Scientist: The target is an archaeal thioredoxin: MSGMADYPAVPVKVEDSTFDQFVQKYSLTVIDCWAPWCGPCRIVGPIVDALAKEYSGKVVFGKLNTDENPAVSGRFGIMAIPTMLVVKQGKLVDQIVGAVPKAKIEAVLKKYM

The starting nanobody is: QVQLQESGGGLVQAGGSLRLSCAASGSFFGILWMGWYRQAPGKEREQVAGIFSDGETRYADSVKGRFTISRDNDTVYLQMNSLKPEDTAVYYCAAVVLLSPEPEDLEQYWGQGTQVTVSS

Modelled complex:
């Protein structure tokens, strides 16, 4: 039985209170840090949704609203949004800042899969 | 590559108006979003206004009713009326562009900034 059936195929809502549980539950996670007022965040959102489905079983994506969850932003020094935090085995291993092509996100994921 | 060039900044007295322009040039298939950010000394860069390819606009609360964003082809404009000293900042144009017909082949670009100074 592959692990793909156990993974969410849509991004998980992540909050300050659940962040540590989320990144510890799965071996490789990507957290899309966004805000409603952020134009580029709206554009990147569908790419994150597509990746969550495409990489189900390998990577779990989360979405964290930085306006409502300032602790994660402060903890990781997030200066601009969107920012994707790449967490492997509970440790931050990479960040992707700004609206970037899907292929660039995939290249980063491949480094840690 | 894509370049964004801002113009229209300057010194203006409180209550006055300025119109900023930002022209995108280079090799791209289209522009999904254009917008304006601003950064005052010692503060974080904040979004002021944006316009999507479908015409939807968004504004920061601090500028609603005073600023109007508009777009003509690959140029975005910010009409700034009833200017206040707190509007003093470097204004940056930004755009999210499609680099190819593939809808996920997109990237965000920034202009170099134009200074707006509002005197009392």

Where do they meet?

Colleague: Numbering each chain sequentially, the site covers the target's Pro36 to Ala50 region, largely helical, and its Gly98 to Lys102 stretch. The binder's CDR2 faces target Arg42, while CDR3 runs along that second stretch. All structures and binding changes here come from computation, with nothing measured in the lab.

Scientist: What do F52V and L106D do together?

Colleague: They bring a large predicted loss, with no reliable binding position. The binder's Phe52 covered target Gly39, Arg42 and Ile43, and its Leu106 touched Ile47, Ala99 and Val100. Shrinking one and charging the other probably spoils hydrophobic contact.

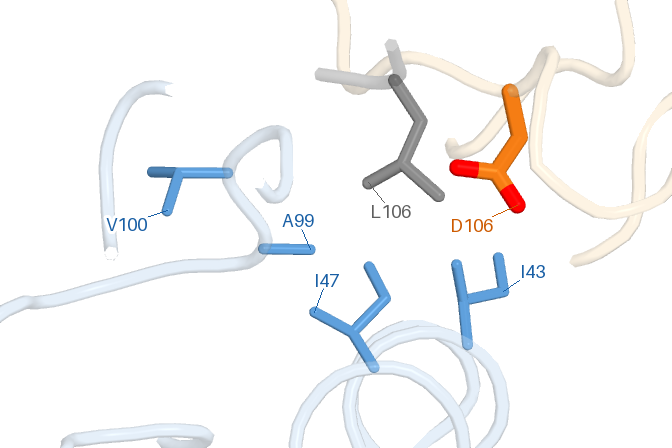
L106D near target Ile47, Ala99 and Val100, with the old side chain gray, the new one orange and target residues blue. Throughout, dashed lines are the polar contacts of just the one model drawn; the text goes by what most predictions agree on, which may be fewer bonds.

Scientist: And L32S with D54V?

Colleague: That design ranks far lower and cannot be placed reliably. It gives up CDR1's nonpolar contact with target Ile43 and a salt bridge to Arg42; either could matter.

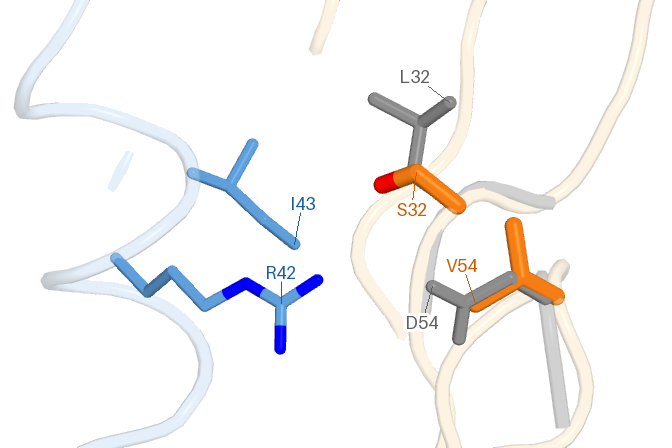
L32S and D54V, overlaid on the parent's pose, near target Arg42 and Ile43.

Scientist: How about D105N and Q108A?

Colleague: A much weaker binder is expected, with uncertain placement. The binder's Asp105 only grazed target Pro101, whereas its Gln108 lay against Pro40 and Ala99, sharing a backbone hydrogen bond with the latter.

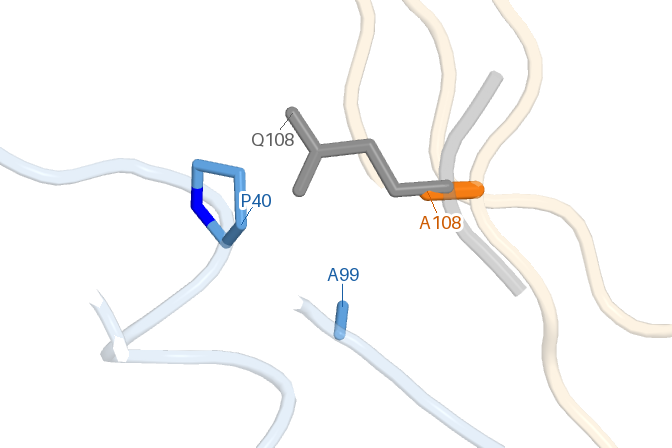
Q108A beside target Pro40 and Ala99.

Scientist: What about D105A alone?

Colleague: It also ranks far lower, with no dependable pose. Losing a faint contact with target Pro101 doesn't explain that; perhaps the aspartate shapes CDR3. So Q108A cannot be singled out in the previous design.

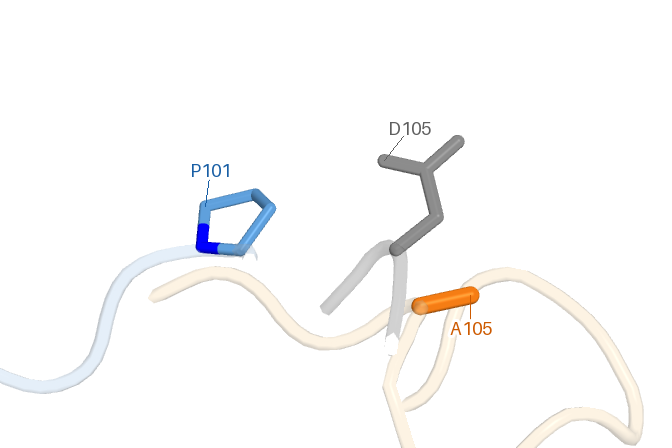
D105A beside target Pro101.

Scientist: And V96F with L106E?

Colleague: They are predicted to diminish binding sharply, leaving the pose unresolved. Phenylalanine may crowd the spot CDR3's valine filled among target Pro40, Ile43 and Ala99, while glutamate brings charge to a nonpolar patch.

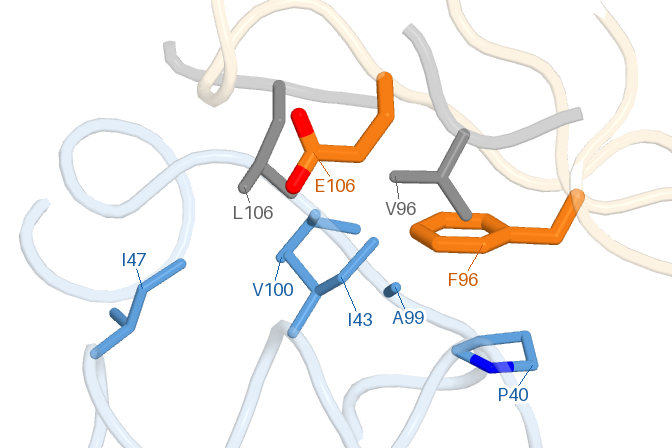
V96F and L106E among target Pro40, Ile43, Ile47, Ala99 and Val100.

Scientist: What does E104D do?

Colleague: The ranking hardly moves. The shorter side chain loses its salt bridge to target Lys102, but contact with Ile47 and the backbone bond to Lys102 persist. That bridge seems dispensable.

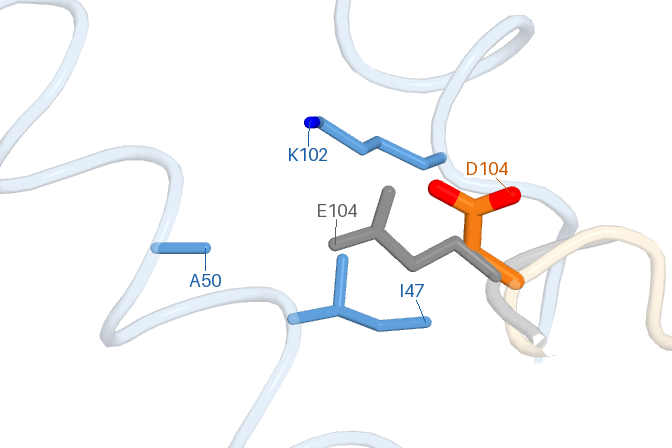
E104D near target Ile47, Ala50 and Lys102.

Scientist: And E56S?

Colleague: Predicted binding is about level. Serine only brushes target Arg42, where glutamate formed a salt bridge; the binder's Asp54 may suffice. The parent sequence is still the starting one.

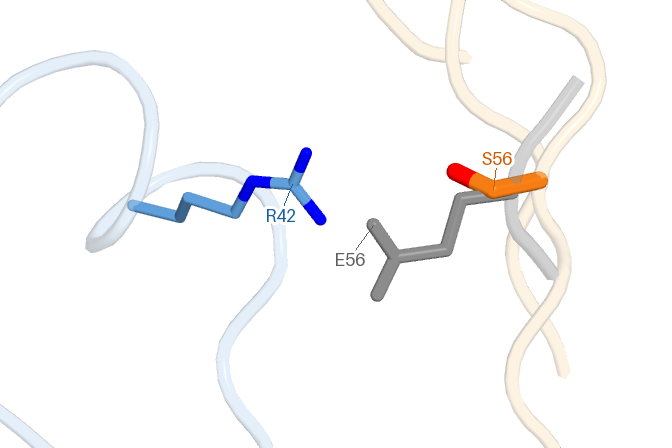
E56S beside target Arg42.

Scientist: What of F52Y with E104F?

Colleague: This design ranks higher and becomes the parent sequence. Tyrosine keeps the ring contacts and adds a hydrogen bond to target Gly39's backbone. Phenylalanine gives up the Lys102 salt bridge, keeps the backbone bond, and reaches beyond Ile47 to Pro46 and Ala50. Either change could be responsible.

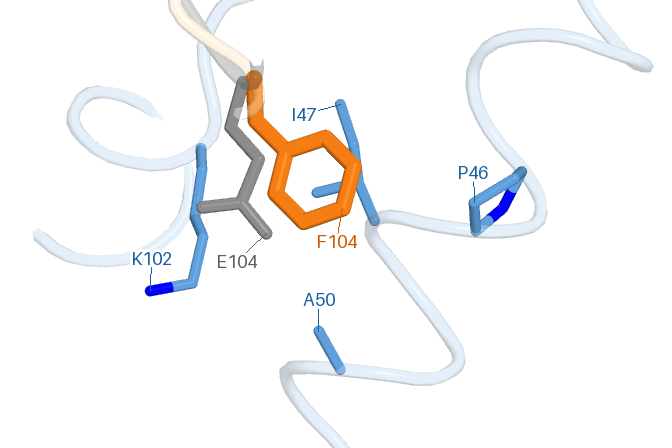
E104F against target Pro46, Ile47, Ala50 and Lys102.

Scientist: Then Y52M and F104I?

Colleague: A large predicted loss. Methionine touches only target Ile43, and isoleucine loses Pro46, Ala50 and the Lys102 backbone bond. The binder's Gln47 and Asp54 also lose bonds to Gly39 and Arg42, respectively. Hydrophobicity alone seems insufficient.

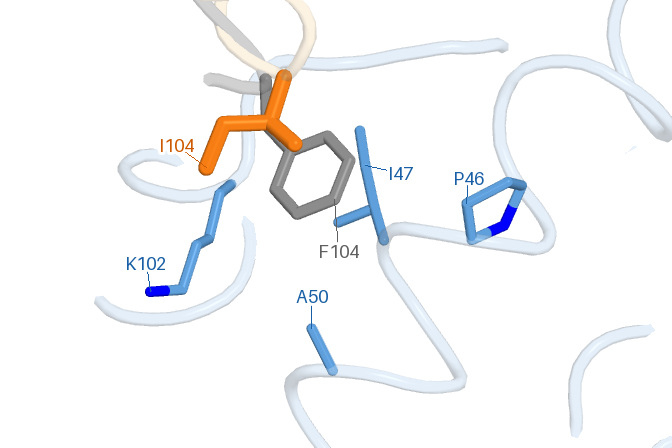
F104I near target Pro46, Ile47, Ala50 and Lys102.

Scientist: How do Y52E and E56Y fare?

Colleague: They rank far lower, without a trustworthy pose. Since serine was tolerated at binder position 56, losing the ring over target Gly39 and Arg42 is the likelier cause, though the new tyrosine could interfere.

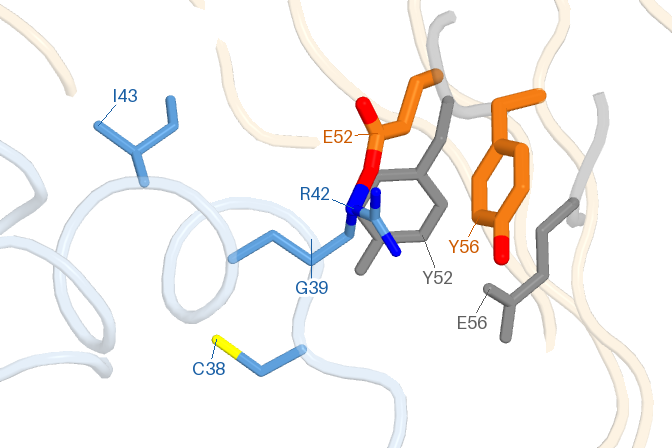
Y52E and E56Y near target Gly39, Arg42 and Ile43.

Scientist: And R58I with E107D?

Colleague: A predicted gain, and both are carried forward. CDR2's arginine hydrogen-bonded to target Pro36's backbone but, in the starting model, sat near the likewise positive Arg42. Isoleucine removes that charge and rests on Trp37. Aspartate meets target Pro101, where the parent's glutamate just skimmed Ala99. Their contributions can't be separated.

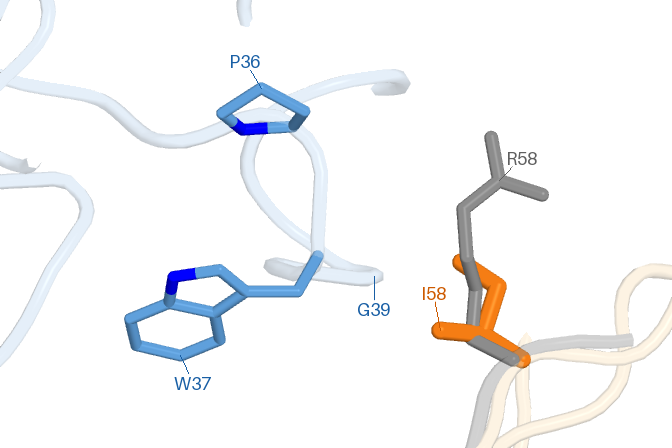
R58I near target Pro36, Trp37 and Gly39.

Scientist: What about Y52K and D107E?

Colleague: Expect a much weaker binder. Lysine makes no lasting contact, perhaps repelled by target Arg42, and glutamate only grazes the surface around Pro101. The binder's Gln108 also loses a hydrogen bond to target Ala99.

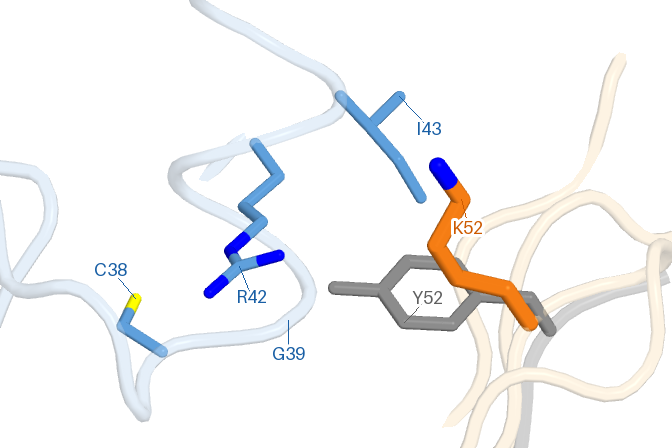
Y52K near target Gly39, Arg42 and Ile43.

Scientist: And Y52I with D107F?

Colleague: That design ranks lower. Phenylalanine adds contact with target Val100, but isoleucine keeps only Arg42, and both binder positions 47 and 52 lose their hydrogen bonds to Gly39. The missing ring may outweigh the added contact.

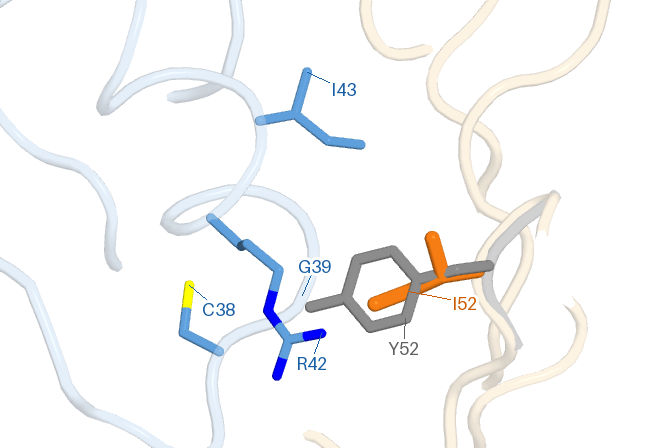
Y52I near target Gly39, Arg42 and Ile43.

Scientist: Does E56Q change anything?

Colleague: The prediction is essentially unchanged, so the parent sequence stays. A hydrogen bond replaces the salt bridge to target Arg42, again suggesting this charge is optional.

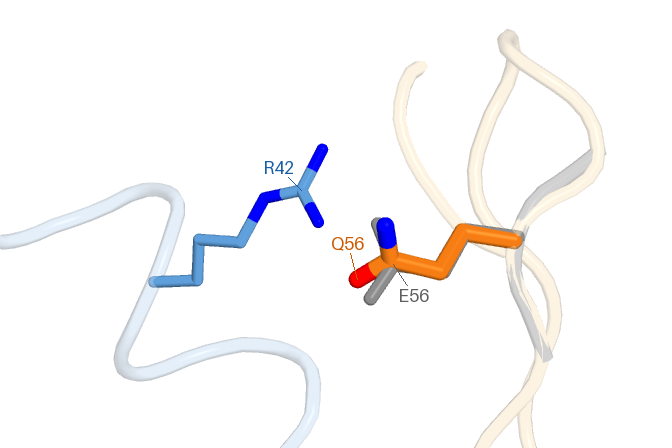
E56Q beside target Arg42.

Scientist: What about L106I?

Colleague: It is predicted to boost binding and joins the parent sequence. The parent's leucine touched target Ile47 and Ala99; isoleucine also reaches Val100, although the binder's Tyr52 loses Ile43. Branching nearer the backbone may fit this nonpolar patch better.

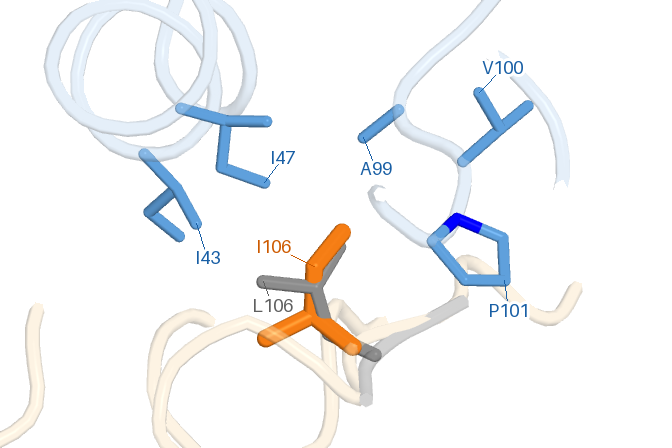
L106I among target Ile47, Ala99 and Val100.

Scientist: And Q108T?

Colleague: A predicted loss. Threonine keeps one hydrogen bond to target Ala99 but loses the backbone pairing and the close fit against Pro40 and Ala99. Elsewhere, the binder's Asp105 gains contacts while its Asp54 loses the salt bridge, suggesting a wider shift.

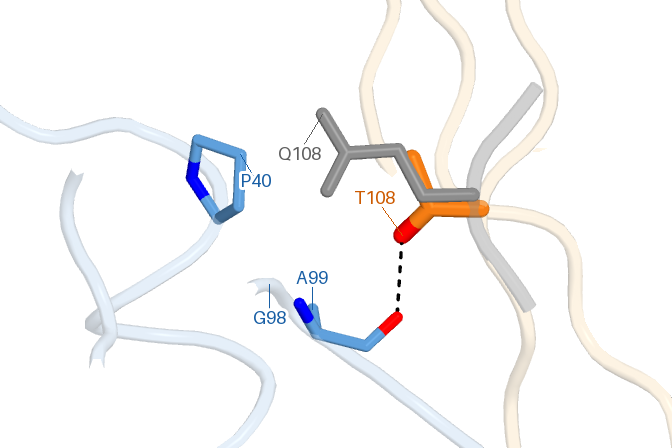
Q108T near target Pro40, Gly98 and Ala99.

Scientist: What does P101D do in the binder?

Colleague: It ranks about the same and isn't kept. Neither side chain at this CDR3 position engages the target consistently.

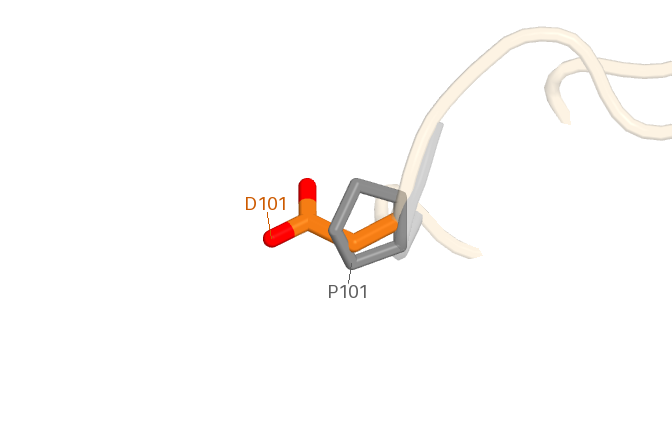
P101D, with no target residue close enough to draw.

Scientist: And I106T with D107F?

Colleague: They are predicted to diminish binding greatly, leaving no credible pose. Threonine puts a hydroxyl where isoleucine met target Ile47, Ala99 and Val100, a plausible cause, though D107F also appeared in another lower-ranked design.

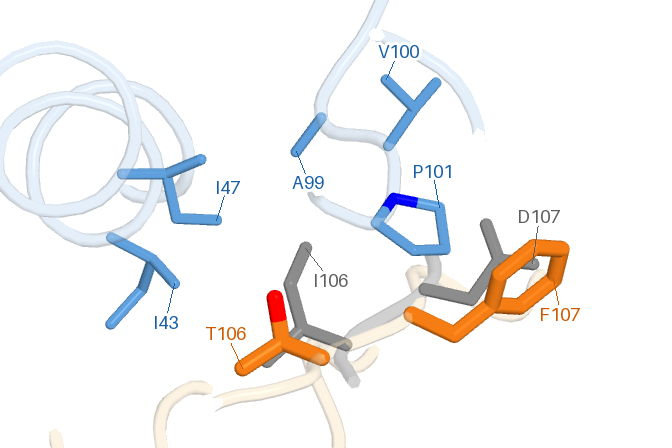
I106T and D107F near target Ile47, Ala99, Val100 and Pro101.

Scientist: Which design comes out best?

Colleague: The one carrying F52Y, R58I, E104F, L106I and E107D. It ranks far above the start, with a confidently predicted interface: QVQLQESGGGLVQAGGSLRLSCAASGSFFGILWMGWYRQAPGKEREQVAGIYSDGETIYADSVKGRFTISRDNDTVYLQMNSLKPEDTAVYYCAAVVLLSPEPFDIDQYWGQGTQVTVSS

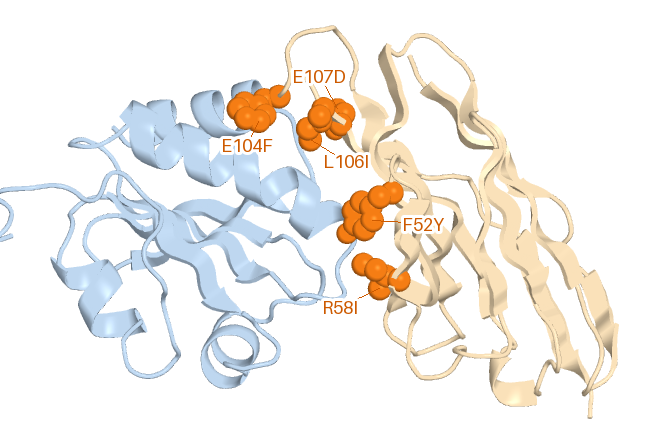
The final complex, with the target pale blue, the binder pale orange and mutated side chains as orange spheres.

Scientist: So what does this target want from a binder?

Colleague: The predictions favor nonpolar coverage anchored by backbone hydrogen bonds. On the binder, that means Tyr52 over target Gly39 and Arg42, Phe104 across Pro46, Ile47 and Ala50, Ile106 against Ile47, Ala99 and Val100, and Gln108 paired with Ala99. Ile58 on target Trp37 and Asp107 on Pro101 are favored as a pair. The binder's Leu32, Trp33 and Val96 cover target Ile43, its Gln47 bonds to the Trp37 and Gly39 backbone, and its Asp54 pairs with Arg42.

The predictions also favor keeping binder Asp105, while positions 56 and 101 look more forgiving. They argue against shortening Gln108, and against nonaromatic residues at 52 or polar ones at 106, though those last two lessons rest on paired mutations.